Side-chain requirements of a minibinder against a Streptomyces immunity protein 35 domain

The target was an immunity protein 35 domain-containing protein from Streptomyces, possibly represented by a single domain. Its site comprised a glycine-containing loop and surrounding aromatic, aliphatic and acidic residues.

Target sequence: MLDKEQAERRAAEFLAGESRSWGQSSSVRIIPEYCFVDGEQFIAPYDHIDYLDNGHEDMQLGGNLPVVVDLVTGACRFIDWEEADAFMARDLL

Starting minibinder, 63 residues: LEGLSPKERGREKLRRYQRRQREFYKLFNKVVEVLAAKGAPPEVLEGLKIISHATLVAILRAQ

In silico complex, binder last:
């Protein structure tokens, strides 16, 4: 299984690839401090760098569901709303 | 972050971020509902996931 550092790198690579076509919203990064493991999944929230690093509150994204990395296979995707609701109910998101 | 230790400050920052994100998720879902009711195609609705909170607010105000 991937360790935390391997999973975070996979999430960052996936996000960079997916975000390349997002225009103004392509300046995004994983938030390492907010990542967590749930079973065999690594959940990696992300947001706009201007919000995270430069104090631009108006750049915070609104619909940006986390990357999830399968710790067994290394496969990456974004979670869906059902998954997000479940995590929020458990105070993980 | 009033008098908190570094570890406590980190946890409080996370809680504040999560609260704001939950409010933004509610706003996002409301925007999706409004645009879907007006016949917006799925690819437009999917594109909303990467727009800023300020843009989501502007969309709602224009309705």
């Amino acid at each position: 299984m991937l360790d935390k550092e391997q999973a975070e790198r996979r999430a960052a690579e996936f996000l960079a690839g997916e975000s390349r076509s997002w225009g103004q919203s392509s300046s995004v990064r994983i938030i390492p401090e907010y990542c967590f493991v749930d079973g065999e999944q690594f959940i990696a929230p992300y947001d706009h760098i201007d919000y995270l690093d430069n104090g631009h509150e108006d750049m915070q994204l609104g619909g940006n569901l986390p990357v999830v990395v399968d710790l067994v296979t290394g496969a990456c995707r974004f979670i869906d709303w059902e998954e997000a609701d479940a995590f929020m109910a458990r105070d993980l998101l | 972050l009033e008098g908190l230790s570094p570890k406590e400050r980190g946890r409080e920052k996370l809680r504040r971020y999560q609260r704001r994100q939950r409010e933004f998720y509610k706003l996002f879902n409301k925007v999706v509902e409004v645009l879907a009711a007006k016949g917006a195609p799925p690819e437009v609705l999917e594109g909303l996931k990467i727009i800023s909170h300020a843009t989501l607010v502007a969309i709602l105000r224009a309705q």

Helix 1 of the binder contacted the target's Q60–L65 loop, its Y34 and W81, and its C-terminal segment. Binder residues 49–56, running from helix 2 into helix 3, met the same loop, partly through backbone hydrogen bonds. All structures and binding outcomes were computed rather than measured. Each candidate was compared with the parent sequence, meaning the best design up to that point, and all mutations were in the binder.

1. R22M lowered predicted affinity. In helix 1, R22 had formed a salt bridge with target D91, rested against target M88 and hydrogen-bonded to the backbone of target M88 and L93. Methionine offers neither the charge nor the donors, which may explain why no reliable pose emerged.

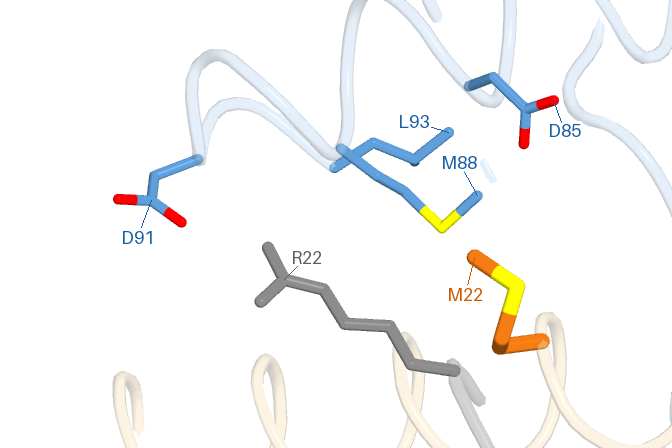
R22M near target M88, D91 and L93, with the old side chain gray, the new one orange and target residues blue. Only one of the repeated predictions is pictured each time, with dashes for its possible hydrogen bonds; the text follows the consensus of the predictions, so the two can differ.

2. L14Q/Y17R/R22L underperformed in silico and could not be placed with confidence. Binder L14 and Y17 had shared target Y34, while Y17 also contacted target I31 and Y51 and hydrogen-bonded to target D47. Polar replacements probably suited this hydrophobic patch poorly, but their effect could not be separated from the loss of R22.

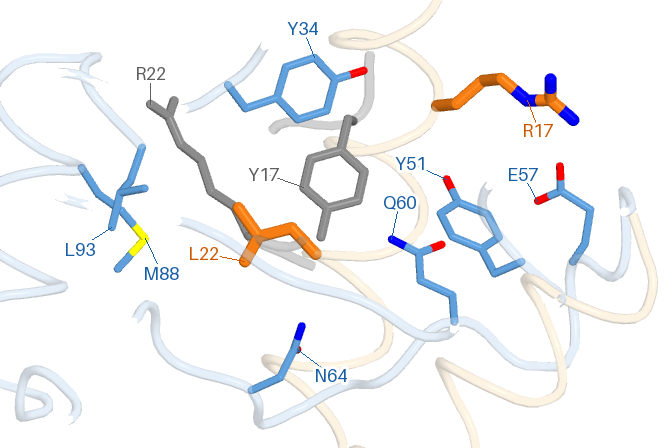
Y17R and R22L overlaid on the parent pose, near target Y34, Y51, M88 and L93.

3. K13E was predicted to bind more tightly and became the parent sequence. Lysine and glutamate at this helix 1 position both only grazed target Y34, so the contacts did not explain the gain.

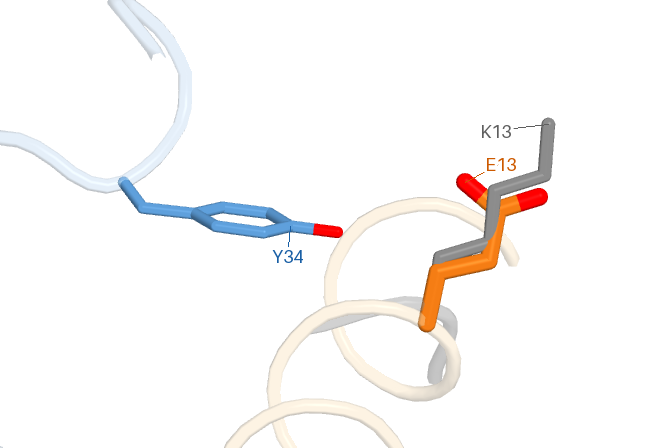
K13E beside target Y34.

4. Q21L/R22I/I50V had far lower predicted affinity, with no dependable pose. Binder Q21 had hydrogen-bonded to target Q60 and N64, and I50, in helix 2, had lain against target W22 and S25. Aliphatic side chains at 21 and 22 could not reproduce the polar contacts, a plausible cause of the decline.

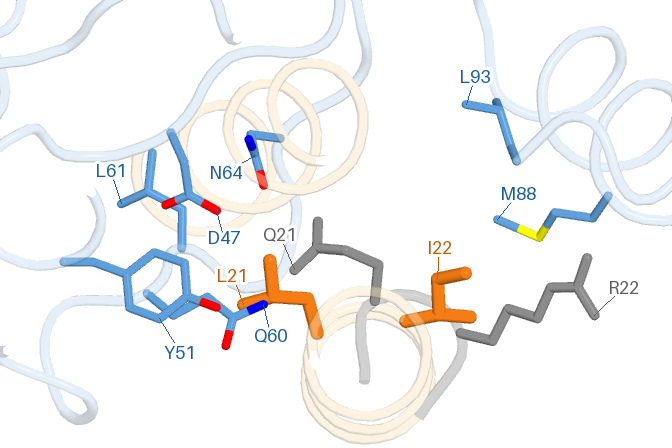
Q21L and R22I overlaid on the parent pose, near target Q60, N64, M88 and L93.

5. R22I alone was predicted to bind far more weakly, and its placement was uncertain. Replacing this arginine was thus sufficient for a large loss. Like methionine, isoleucine cannot pair with target D91, suggesting that hydrophobic contact with target M88 was not enough.

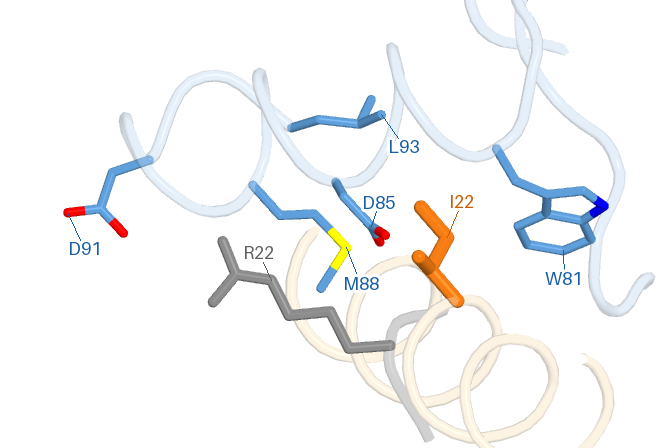
R22I among target W81, M88, D91 and L93.

6. L27V/F28Y/I50R greatly outperformed the parent sequence in silico and replaced it. In helix 1, residue 27 made no consistent target contact before or after, while Y28 kept target G63 and W81 and added G62. Binder R50 stayed against target W22 but lost the contacts with target S25. Elsewhere, binder Y25 gained target G62, and binder N29 reached target W81. Broader packing over the loop and tryptophan may have helped, although no mutation was isolated.

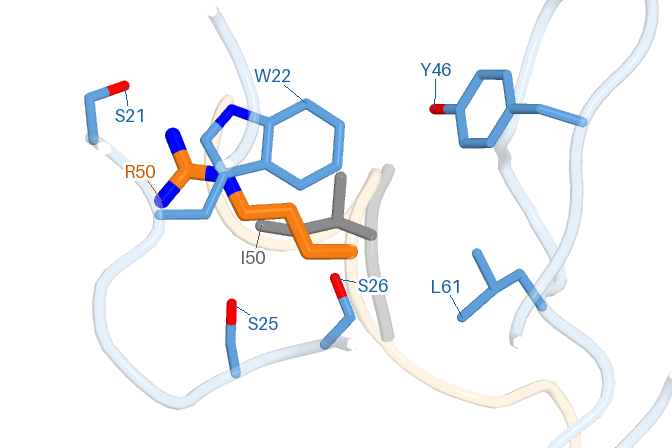
I50R near target W22, S25 and Y46.

7. R20H/Y25N/S52Y sharply lowered predicted affinity and left the binding mode unresolved. Binder R20 had hydrogen-bonded to target Q60, and loop residue S52 had touched target M59. The Y25 ring on helix 1 had spanned target G62, G63, L65, W81 and M88. Asparagine was probably too small to cover that surface, though either other mutation could have contributed.

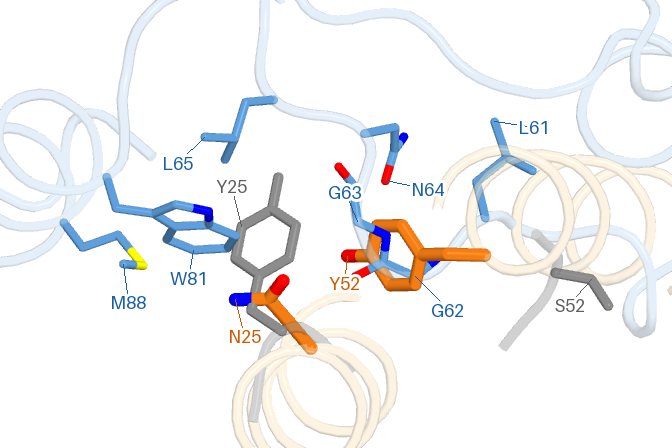
Y25N and S52Y overlaid on the parent pose, near target L61, L65, W81 and M88.

8. R22E/Y25E/Y28R underperformed severely in silico, yielding no trustworthy complex. It reversed the charge of the residue that had paired with target D91 and replaced both binder rings on target G63 and W81 with charged groups. Repulsion and lost packing were both plausible causes.

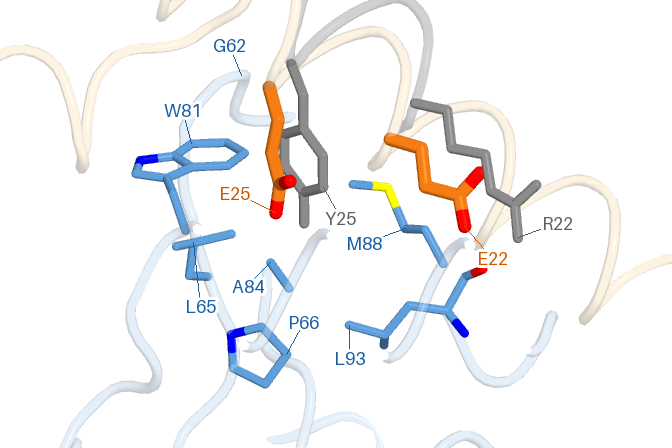
R22E and Y25E overlaid on the parent pose, near target L65, W81, M88 and L93.

9. I51L left predicted affinity essentially unchanged, and the parent sequence stood. This loop residue bonded to target G62 backbone to backbone, which either isomer could do. A new hydrogen bond from binder Y25 to the backbone of target N64 brought no evident benefit.

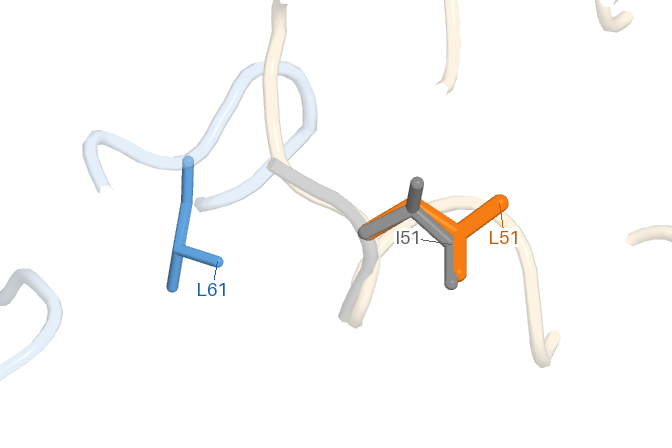
I51L beside target L61.

10. E13K/K49Y/R50E was predicted to bind much more weakly. Binder residues 13 and 49 remained marginal to the interface, and E50 still lay against target W22, so the contacts explained little. The candidate did undo the favorable K13E and reverse the charge at 50, making an electrostatic cause possible.

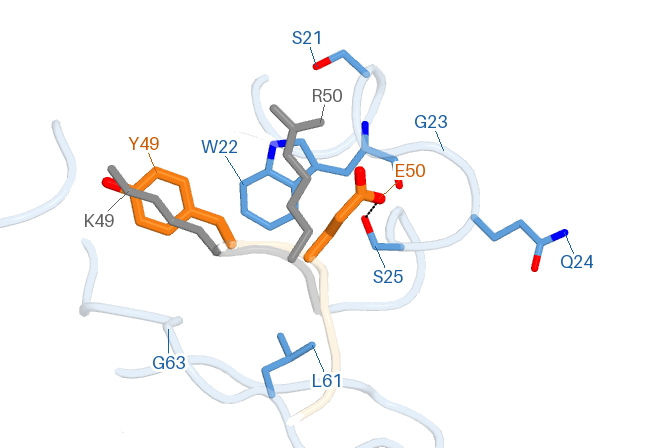
K49Y and R50E near target W22, S25, L61 and G63.

11. With S52R, predicted affinity was far lower and the pose was undetermined. The serine had sat against target M59, between binder I51 and H53, whose backbones bonded to target G62 and Q60. Arginine probably did not fit where the two chains approached so closely.

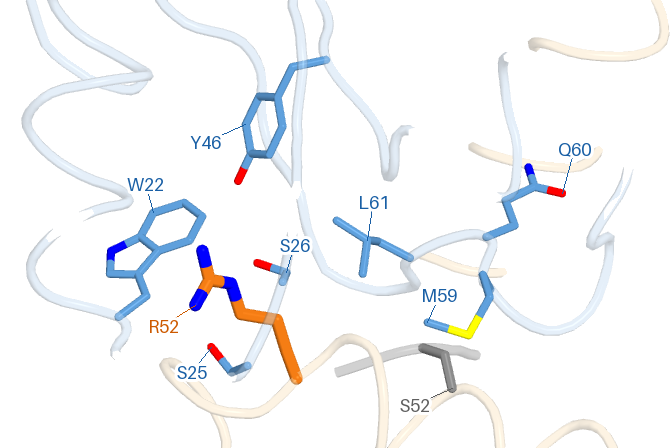
S52R overlaid on the parent pose, near target M59, Q60 and L61.

12. Q18R performed on a par with the parent sequence in silico and did not replace it. Glutamine in this helix 1 position had bonded to the backbone of target L92 and contacted target L93. Arginine kept both interactions, adding a bond to the target D91 backbone and packing against target L92, without a clear advantage.

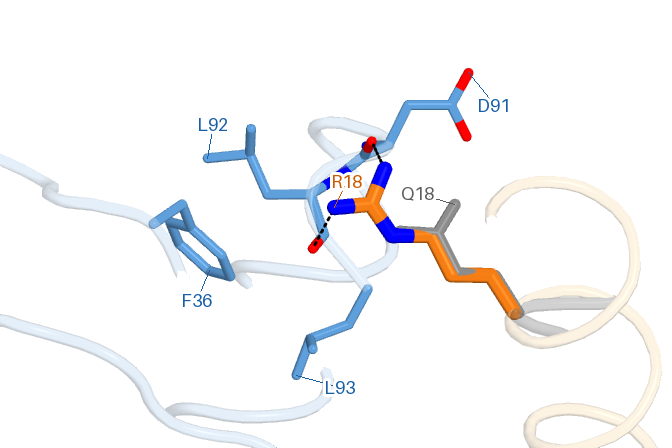
Q18R near target D91, L92 and L93.

13. F24A/K49T/L56Q had much lower predicted affinity, and the binder shifted. Its residue 24 moved from target Q60 to G62, residue 56 moved from target G62 to G63, and the formerly peripheral residue 49 met target W81. Binder Q21 traded its bond with target Q60 for bonds to the loop backbone, while binder Y25 and Y28 lost target G62. The hydrophobic bulk of F24 and L56 may have held the binder in register.

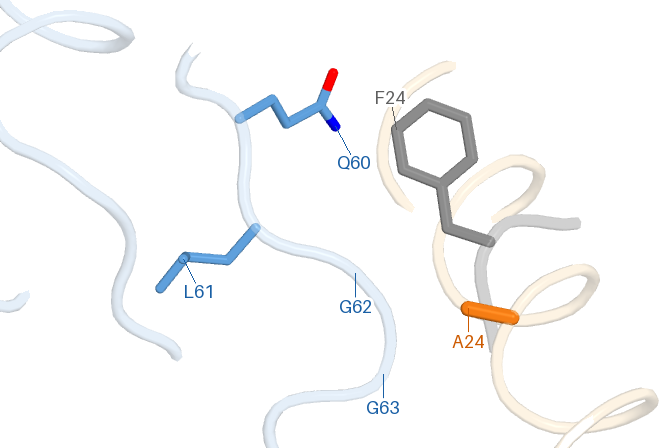
F24A against target Q60, L61, G62 and G63.

14. R22K was predicted to bind about as tightly as the parent sequence, which was retained. Lysine lost the hydrogen bonds to the target backbone but preserved the salt bridge with target D91 and the contact with target M88. Set beside the methionine and isoleucine results, this suggested that positive charge was the main requirement.

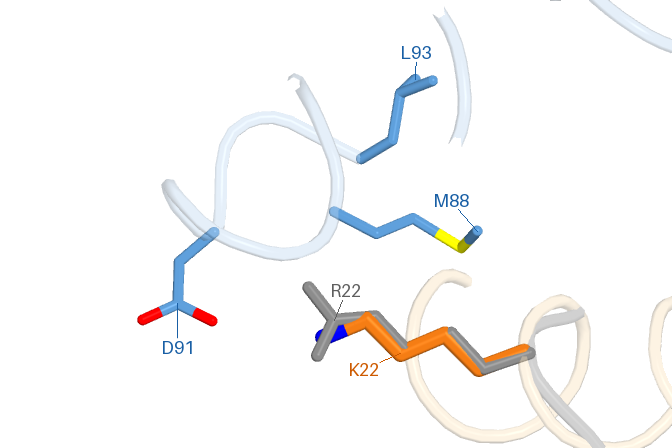
R22K near target M88, D91 and L93.

15. Q21S underperformed in silico. The shorter side chain lost the hydrogen bonds to target Q60 and N64 and only brushed Q60, so reach from helix 1 to the loop appeared to matter. A salt bridge gained between binder R20 and target E57 did not compensate.

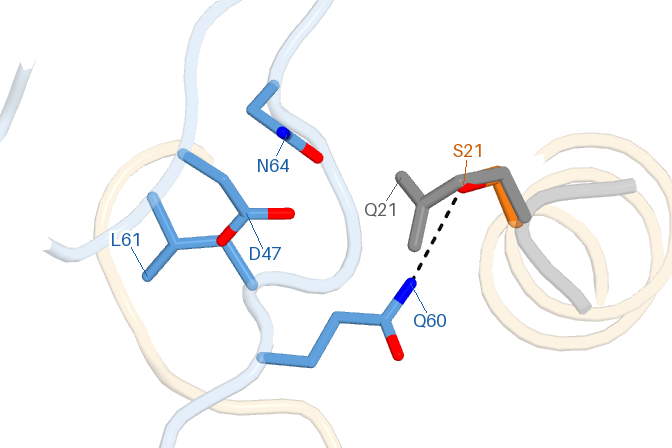
Q21S near target D47, Q60 and N64.

16. Q18R/Q21K/I51L raised predicted affinity and became the parent sequence. Binder K21 gave up the bond to target Q60 but kept that to N64, adding a salt bridge with target D47 and a bond to the target L61 backbone. Binder R18 and L51 made the same contacts as in their single mutants, and packing on target G62 passed from binder Y25 and Y28 to F24. Because Q18R and I51L had each been neutral, Q21K was the likeliest contributor, although it was not tested alone and a joint effect remained possible.

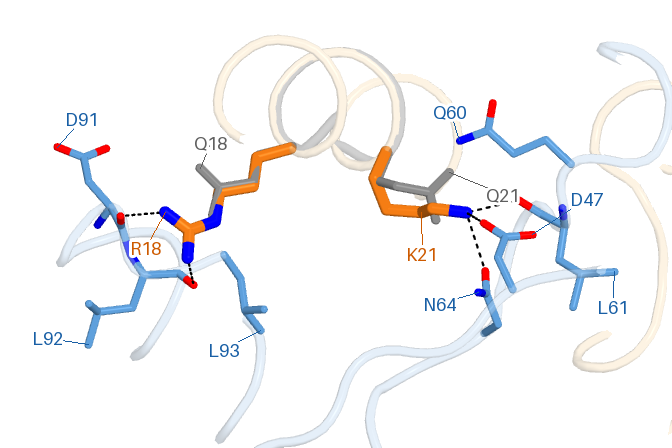
Q18R and Q21K near target D47, L61, N64, D91 and L92.

17. L14P/H53M/L56P was predicted to bind far more weakly, with no credible pose. Binder L14 had contacted target Y34. In helix 3, H53 had made a backbone bond with target Q60, and L56 had covered target G62. Proline lacks the amide hydrogen used in helical bonding, so helices 1 and 3 may have been disrupted; the separate effect of H53M was unknown.

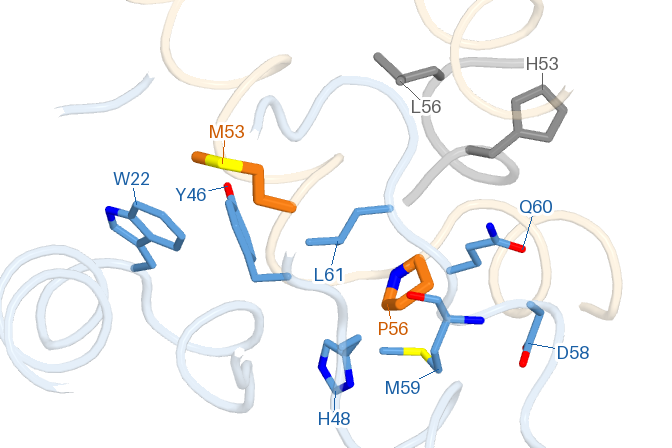
H53M and L56P overlaid on the parent pose, near target M59, Q60 and L61.

The best design overall was candidate 16, which carried K13E/Q18R/Q21K/L27V/F28Y/I50R/I51L. Its interface was modelled with confidence, and its predicted affinity was far higher than that of the starting design.

Final sequence: LEGLSPKERGREELRRYRRRKREFYKVYNKVVEVLAAKGAPPEVLEGLKRLSHATLVAILRAQ

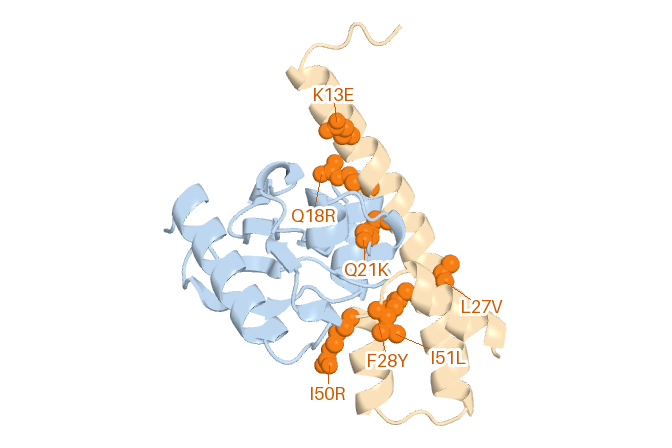
The final complex, with the target pale blue, the binder pale orange and side chains that differ from the start as orange spheres.

Taken together, the predictions favored a binder whose helix 1 presented long, positive side chains to the target's aspartates: lysine at 21 for target D47, and arginine or lysine at 22 for target D91. They also favored aromatic rings at binder positions 24, 25 and 28, across the target's glycine loop and W81, with binder L14 and Y17 on target Y34 and binder L56 on target G62. Those packing preferences, like that for binder R50 against target W22, rested on combined mutations. Glutamate was preferred to lysine at 13 despite minimal contact.

Binder residues 51 and 53 held the target loop through their backbones, with the small serine favored between them. Position 51 accepted isoleucine or leucine, and position 18 glutamine or arginine. The predictions disfavored hydrophobic replacements at 22, a short side chain at 21 and bulk at 52. Less directly, they argued against acidic residues at 22 or 50, removal of the interface rings, and proline within the helices.